Scientist: The target is a cobalamin B12-binding domain-containing protein from Actinomycetes: MNSTHGNPTHGNSQHVNAAHAHSGHVPEKPSVLITGTSSDSHTWNLIFLQLMLEEMGHTVANLGPTPPDDLVVREALAHRPTLIVVSSVNGHGFNDGLRLIKAIRAEEALADTTVVIGGKLSTDGLRNVGYTRQLTAAGYDAVFENGELGPFRALVSRLPHRAVS

The starting binder is a nanobody, numbered sequentially rather than by an antibody scheme: EVQLQASGGGFVQPGGSLRLSCAASGATFSNYMVGWFRQAPGKEREFVSAISNSGSPHHYYADSVKGRFTISRDNSKNTVYLQMNSLRAEDTATYYCAWIDIGPGLRLKANWGQGTQVTVSS

Computed backbone of the complex, before any changes:
């Protein structure tokens, strides 16, 4: 009596995102979301950052170079990543980064999400300890200004690739 | 500083194909991400394609070339290739390869080589 092991793939009309939304677990969700800031149009930095993170075993959602802040927040709420990386290389990273983190932390569901920023924080070429302090006080878990990649790699390595808890 | 050489350019008619090569000296080429870029006269250099450095590498393509260009690497030859099919006049440019690092502040650092000319014209 082997009535049927149903053919699991033939009844799928549209592999439908609605059906995925009813799942009690979240397979294949990205572990890292990467984004530029709304004023930063540099595309290449994000692409290679994504390749590096993928080689470290993460699944990455790349929002591109100029997303508005509310798009970043919506995608973070939808994906619930373990890490958000903000990259701003145009010299406006402090102002853009400050605005973005306030929008992220205004969402209770994102209060404990790890969020980091790297890039060129100002256009004057001076490193200002005050910028790092202000960005951290506003809610960034780390600010990568000094060019050392080791601390970033260490942070990423400690994060779960697909932790669902 | 590493020296890269892109080669394989030439003249081709629209719809034609070319295969570019990017070769580097040294035994550790497999440690680098590699990018293809192009620059037309009077324009800024633009991204074309990228490949990561593992045995099962990830790839990326600019929208303007997706479906027509294929990046690949052969680490035993220390070489990355760009297969360019269905070429169009707007693909005319000097093509460069670069070894890519993520440097200070999570910013891209590209180590450029000399380029190779691709001309697509009737």
């Amino acid at each position: 009596m082997n009535s049927t092991h149903g053919n699991p793939t033939h009844g799928n009309s549209q592999h439908v995102n609605a059906a995925h939304a009813h799942s009690g677990h979240v397979p294949e969700k990205p572990s890292v979301l990467i984004t530029g800031t709304s004023s930063d149009s540099h595309t290449w930095n994000l692409i290679f950052l994504q390749l590096m993170l993928e080689e470290m075993g993460h699944t990455v959602a790349n929002l591109g170079p100029t997303p508005p802040d509310d798009l970043v927040v919506r995608e973070a709420l939808a994906h619930r990543p373990t890490l958000i990386v903000v990259s701003s290389v145009n010299g406006h990273g402090f102002n853009d980064g400050l605005r973005l983190i306030k929008a992220i932390r205004a969402e209770e569901a994102l209060a404990d999400t790890t969020v980091v920023i790297g890039g060129k924080l100002s256009t004057d070429g001076l490193r200002n300890v005050g910028y790092t302090r202000q960005l951290t006080a506003a809610g960034y878990d780390a600010v990568f200004e000094n060019g050392e990649l080791g601390p970033f790699r260490a942070l990423v390595s400690r994060l779960p690739h697909r932790a669902v808890s | 500083e590493v020296q890269l050489q892109a080669s394989g350019g030439g003249f081709v008619q629209p719809g034609g194909s070319l295969r570019l090569s990017c070769a580097a000296s040294g035994a550790t080429f497999s440690n680098y991400m590699v990018g293809w870029f192009r620059q037309a006269p009077g324009k800024e250099r633009e991204f074309v394609s990228a490949i990561s450095n593992s045995g099962s590498p990830h790839h990326y393509y600019a929208d303007s070339v997706k479906g027509r260009f294929t990046i690949s690497r052969d680490n035993s030859k220390n070489t990355v290739y760009l297969q360019m099919n269905s070429l169009r006049a707007e693909d005319t440019a000097t093509y460069y390869c670069a070894w890519i690092d993520i440097g200070p502040g999570l910013r891209l650092k590209a180590n450029w080589g000399q380029g190779t000319q691709v001309t697509v014209s009737s």

How does it sit?

Colleague: All structures and outcomes here are computed, not measured. The binder covers a hydrophobic target helix, surrounding its Phe48 with Met33, Phe37, Phe47, Ala50, Ile100, Ile102 and Leu108. In the binder's CDR2 loop, Ser52, Ser54 and His58 hydrogen-bond to target Glu55, while CDR3 reaches target Asn45 and Gly119.

Scientist: Is the binder edit H58N an improvement or a regression?

Colleague: Neither; predicted binding is on par, so the start remains the current lead. His58 rests against target Glu54 and bonds to Glu55. Asn58 hydrogen-bonds to Glu54 instead, as does binder Tyr60, plausibly an even trade.

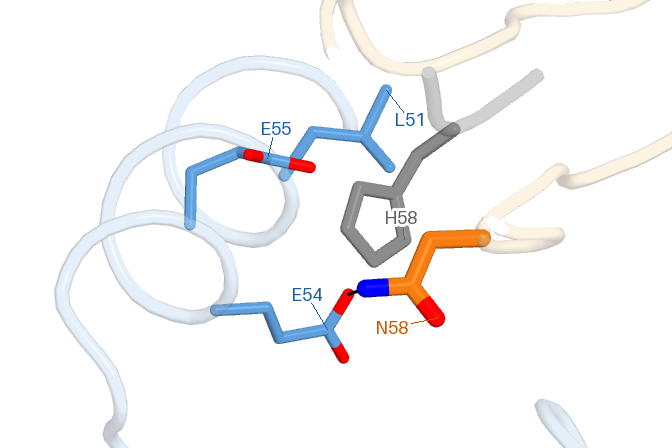
H58N beside target Glu54 and Glu55, with the old side chain gray, the new one orange and target residues blue. Throughout, dashed lines are the polar contacts of just the one model drawn; the text goes by what most predictions agree on, which may be fewer bonds.

Scientist: How does P104Y affect recognition of the target?

Colleague: Predicted recognition suffers. Pro104 grazes target Gly147, whereas tyrosine lies along Asn146 to Glu148 and Pro151. But the binder shifts and its Arg107 loses target Val89 and Gly119, which may outweigh the gain.

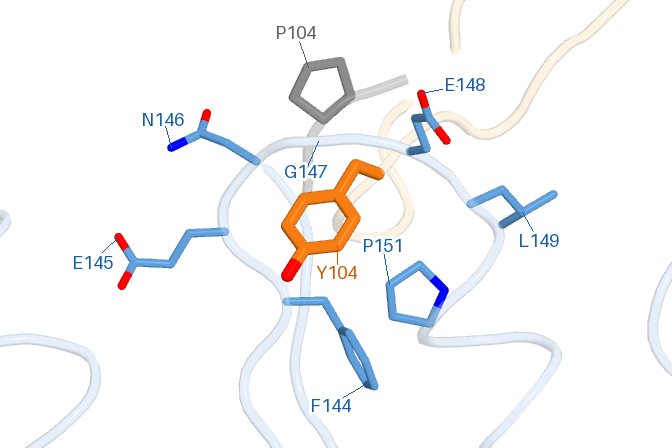
P104Y beside target Asn146, Gly147, Glu148 and Pro151.

Scientist: Does I100L with P104L make a stronger or weaker binder?

Colleague: A stronger one, as modelled, and it becomes the current lead. Leu100 keeps the contact with target Phe48, and Leu104 gains a backbone hydrogen bond to target Leu149. The pose shifts, settling binder Leu106 against target Trp44, Asn45 and Leu49, though binder Phe37 and Ile102 leave Phe48. Neither edit can be credited alone.

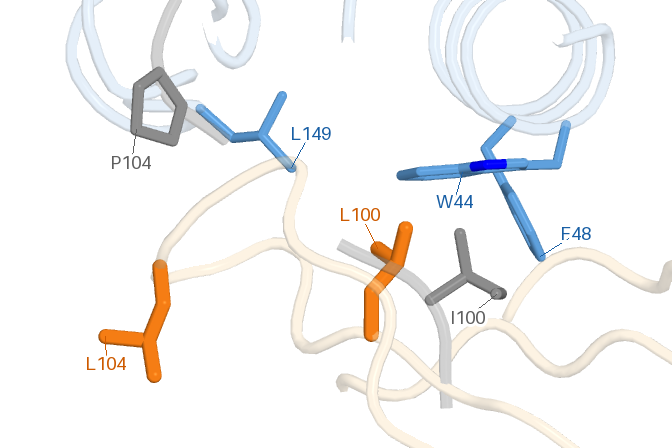
I100L and P104L near target Trp44, Phe48 and Leu149, with the old binder laid onto the new pose.

Scientist: Is M33E affinity-enhancing, affinity-reducing or neutral?

Colleague: Sharply affinity-reducing, by prediction. Like methionine, glutamate contacts target Phe48 and Met52, and it adds a hydrogen bond to the Met52 backbone as the pose shifts. Burying a charge in this oily patch probably costs more than that bond repays.

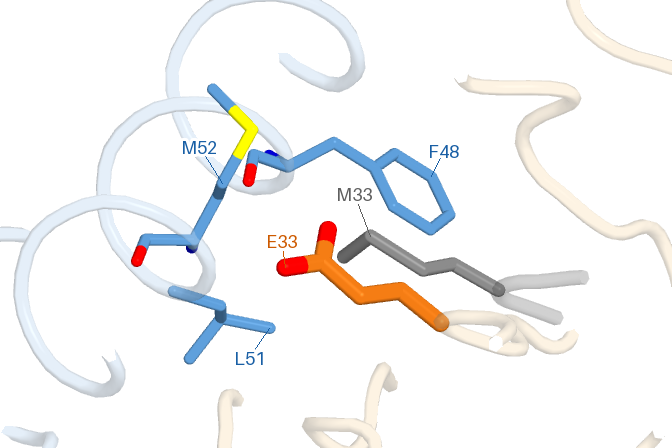
M33E beside target Phe48, Leu51 and Met52.

Scientist: Which way does binding move with M33L?

Colleague: Downward, in the prediction. Leucine keeps target Phe48 and Met52 and adds Leu51, so the contacts don't explain the decline. The pose moves, perhaps because a branched side chain fits less readily than flexible methionine.

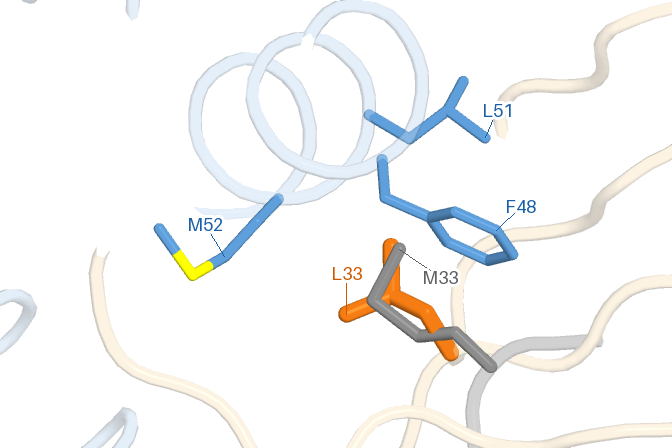
M33L beside target Phe48, Leu51 and Met52.

Scientist: Is L100N with G105R an improvement or a regression?

Colleague: Neither; it is predicted to match the current lead, which stays. Asn100 still meets target Phe48, and Arg105 rests on target Asn146, where glycine only skimmed that loop. The edits could each be neutral or could offset one another.

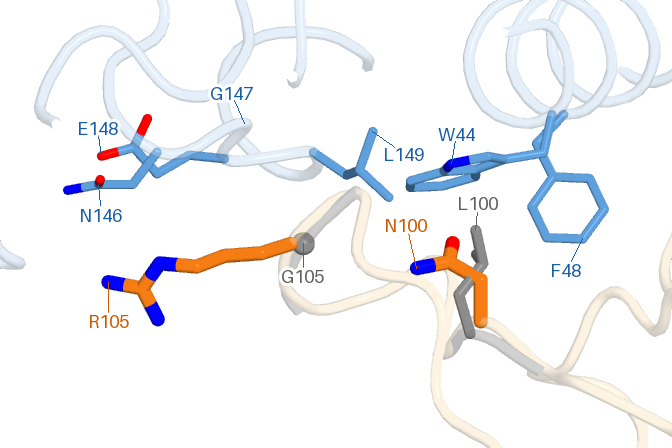
L100N and G105R with target Phe48 and Asn146 to Leu149.

Scientist: What does S52R do to recognition?

Colleague: Predicted recognition suffers badly. Ser52 sits against target Glu55 and hydrogen-bonds to it, whereas the arginine variant cannot be placed reliably. Despite its complementary charge, arginine probably needs more room than this site offers.

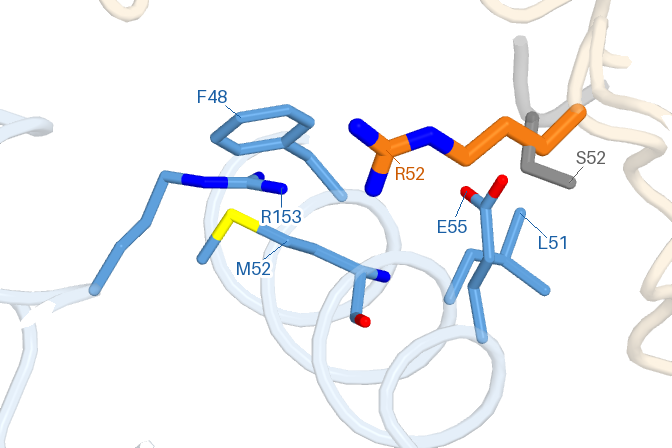
S52R with target Leu51, Met52 and Glu55.

Scientist: Is the binder stronger or weaker with S54R and H59Q?

Colleague: Much weaker, as computed. Ser54 hydrogen-bonds to target Glu55; Arg54 forms a salt bridge there but also approaches the like-charged target Arg153. Binder position 59 remains peripheral. The pose shifts, and binder Phe47 and Leu106 lose some helix contacts. Repulsion may contribute, though this step doesn't separate the edits.

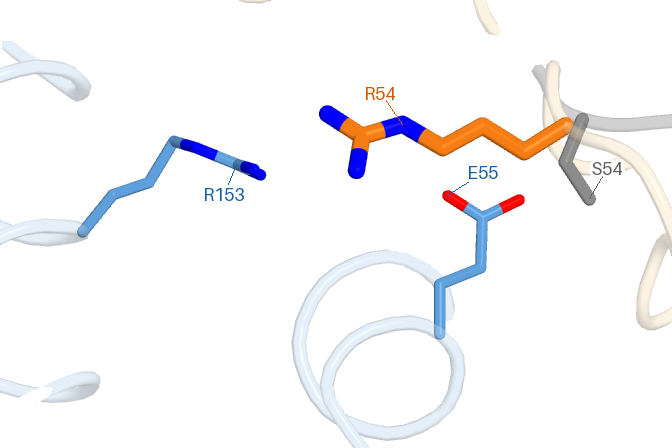
S54R with target Glu55 and Arg153.

Scientist: How would you classify L100M with D101Y?

Colleague: Affinity-reducing, by prediction. Met100 keeps target Phe48, while Tyr101 finds no stable partner where aspartate brushed target Leu149. The binder moves and its Leu106 leaves target Trp44, Asn45 and Leu49, a loss that new packing by binder Ile102 apparently cannot cover.

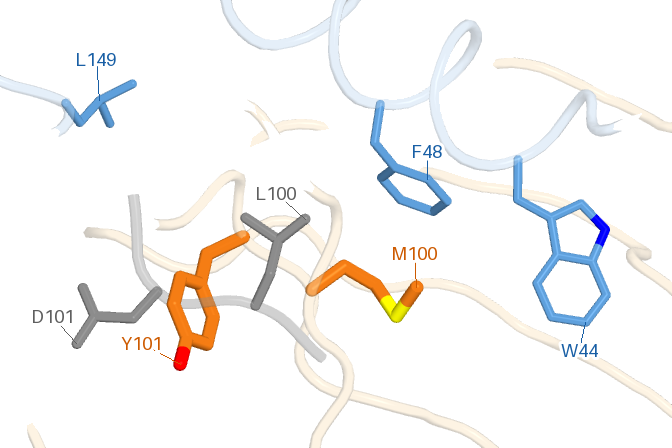
L100M and D101Y with target Trp44, Phe48 and Leu149.

Scientist: In which direction do H58T and L108Y take binding?

Colleague: Steeply downward, in the prediction. Binder His58 lies against target Glu54, and binder Leu108 against target Trp44 and Phe48. With both replaced, no trustworthy pose emerges, so this step cannot apportion blame.

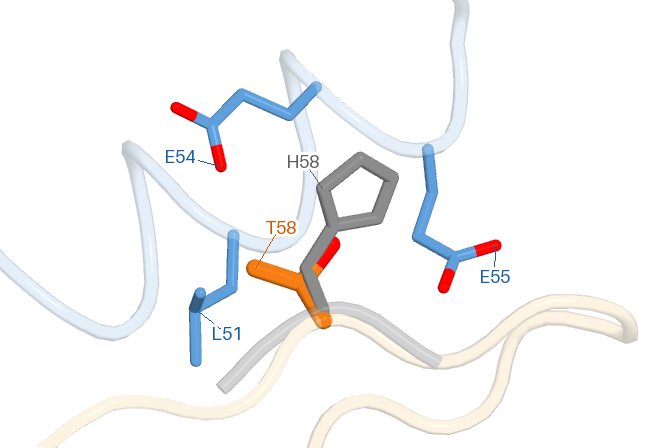
H58T near target Glu54 and Glu55, with the variant laid onto the earlier design's pose.

Scientist: Is G105Y an improvement or a regression over the current lead?

Colleague: A predicted improvement, and it joins Leu100 and Leu104 in the current lead. Glycine only skims target Gly147 to Leu149, while tyrosine lies against Glu148 with other contacts unchanged. The ring probably adds contact surface without disturbing the existing fit.

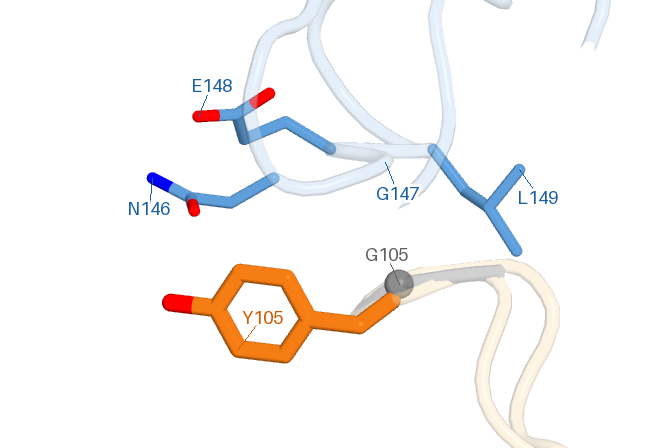
G105Y beside target Asn146 to Leu149.

Scientist: How does recognition respond to G35P?

Colleague: It is predicted to suffer severely. Gly35 has only glancing contact with target Phe48, yet the proline variant has no dependable placement. Proline adds bulk and removes a backbone hydrogen-bond donor, so it may distort the binder beneath the interface.

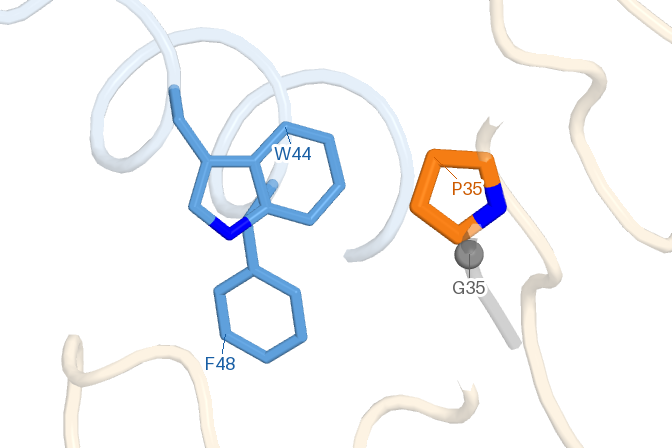
G35P near target Trp44 and Phe48.

Scientist: Stronger or weaker with V34A and Y105G?

Colleague: Far weaker, as modelled. Either residue at binder position 34 hardly reaches target Phe48. Gly105 trades the packing on target Glu148 for a backbone bond to Gly147. Binder Leu104 loses its bond to target Leu149, and binder Leu106 leaves target Trp44 and Asn45. Removing tyrosine probably hurts, and alanine may also loosen the binder's core.

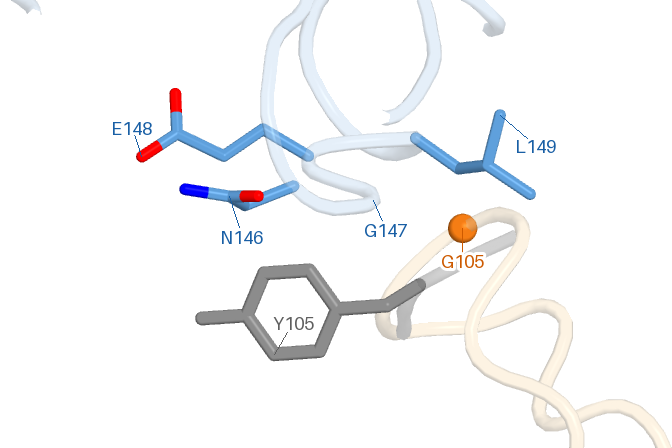
Y105G beside target Asn146 to Leu149.

Scientist: Do I51L and R107E enhance affinity, reduce it or leave it alone?

Colleague: They reduce predicted affinity. Binder position 51 grazes target Leu51 either way. Arg107 brushes target Trp44 and Asn146, and Glu107 only Trp44. Such faint contacts don't explain the result.

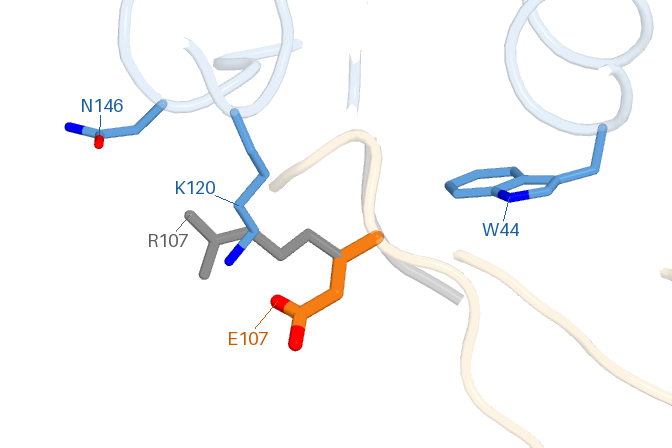
R107E with target Trp44, Lys120 and Asn146.

Scientist: Which way does binding go with S56R and G103H?

Colleague: Downward, as computed. Arg56, like serine, scarcely meets target Glu55, and His103 skims target Leu149, Gly150 and Arg153, where glycine skimmed Gly150. The added bulk gains little, and binder Ile102 loses target Met52, which may matter more.

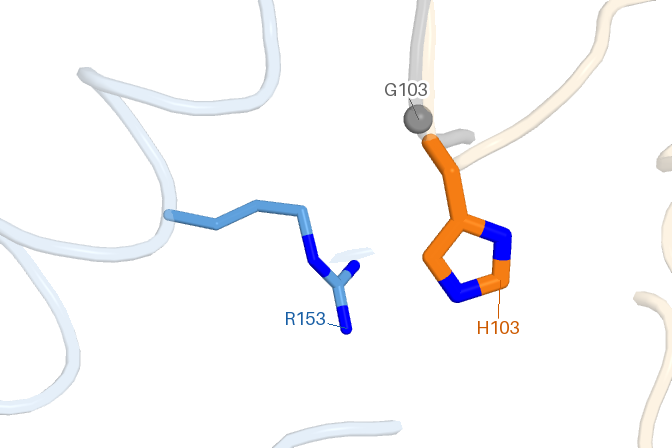
G103H near target Arg153.

Scientist: Is L108Y alone an improvement or a regression?

Colleague: A large predicted regression. Leucine contacts target Trp44 and Phe48; tyrosine keeps only Trp44. The pose shifts, binder Phe47 and Leu106 lose that tryptophan, and binder Leu104 loses its backbone bond. The ring seems too large here, which may also explain its earlier result with H58T.

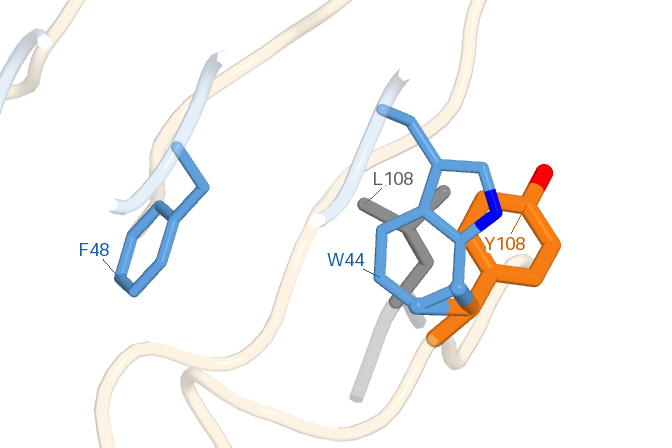
L108Y beside target Trp44 and Phe48.

Scientist: What is the effect of I102H with Y105Q on recognition?

Colleague: Predicted recognition falls sharply. Ile102 rests against target Met52 and Arg153, and Tyr105 against target Glu148, but their replacements make only passing contact. The pose moves, and binder Leu104 and Leu106 lose their backbone bonds to the target. Lost packing at either edited position could be responsible.

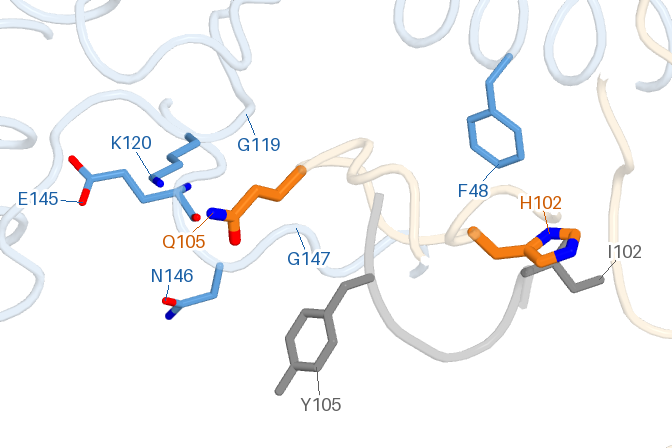
I102H and Y105Q with target Phe48, Asn146 and Gly147, with the old binder laid onto the new pose.

Scientist: Does L108G give a stronger or weaker binder?

Colleague: A much weaker one, by prediction. Glycine gives up leucine's hold on target Trp44 and Phe48. The interface rearranges, with binder Phe47 and Ala50 leaving Phe48 and binder Ile102 moving from target Met52 to Trp44, Asn45 and Phe48. Leucine's size apparently helps set the pose.

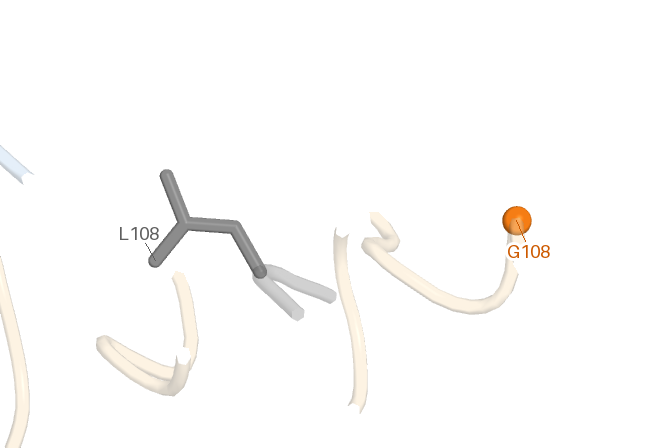
L108G, with the old binder laid onto the new pose and no target residue close enough to draw.

Scientist: Which design is best overall?

Colleague: The one carrying I100L, P104L and G105Y, predicted to bind far better than the start, with a confidently modelled interface: EVQLQASGGGFVQPGGSLRLSCAASGATFSNYMVGWFRQAPGKEREFVSAISNSGSPHHYYADSVKGRFTISRDNSKNTVYLQMNSLRAEDTATYYCAWLDIGLYLRLKANWGQGTQVTVSS

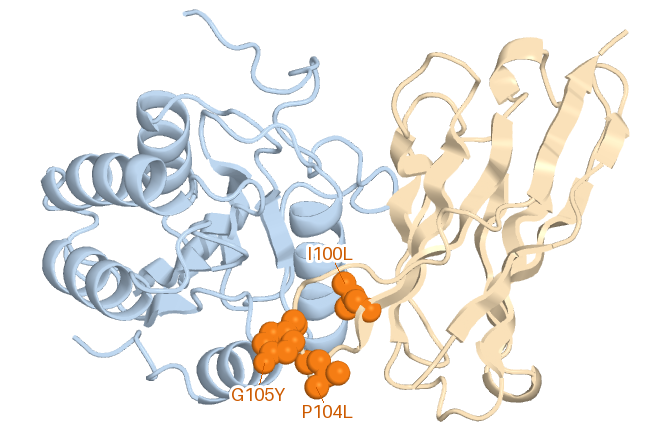
The final complex, with the target pale blue, the binder pale orange and the side chains changed by I100L, P104L and G105Y as orange spheres.

Scientist: What does this target want from a binder?

Colleague: The predictions favor a close hydrophobic fit on the target helix from Trp44 to Met52, supplied by binder Met33, Phe37, Phe47, Ala50, Tyr60, Leu100, Ile102, Leu106 and Leu108. Shape appears to matter too: methionine beats leucine at 33, and leucine beats both tyrosine and glycine at 108.

Around that core, they favor small hydrogen-bonding residues, binder Ser52 and Ser54, facing target Glu55. Along the target's Gly147 to Leu149 loop, they favor backbone bonds from binder Leu104 and Leu106, with the Tyr105 ring between them.

They disfavor glutamate at binder position 33, arginine at 52, proline at 35 and tyrosine at 104. A new bond or salt bridge is no guarantee of better predicted binding, particularly when binder Leu106 loses target Trp44 along the way.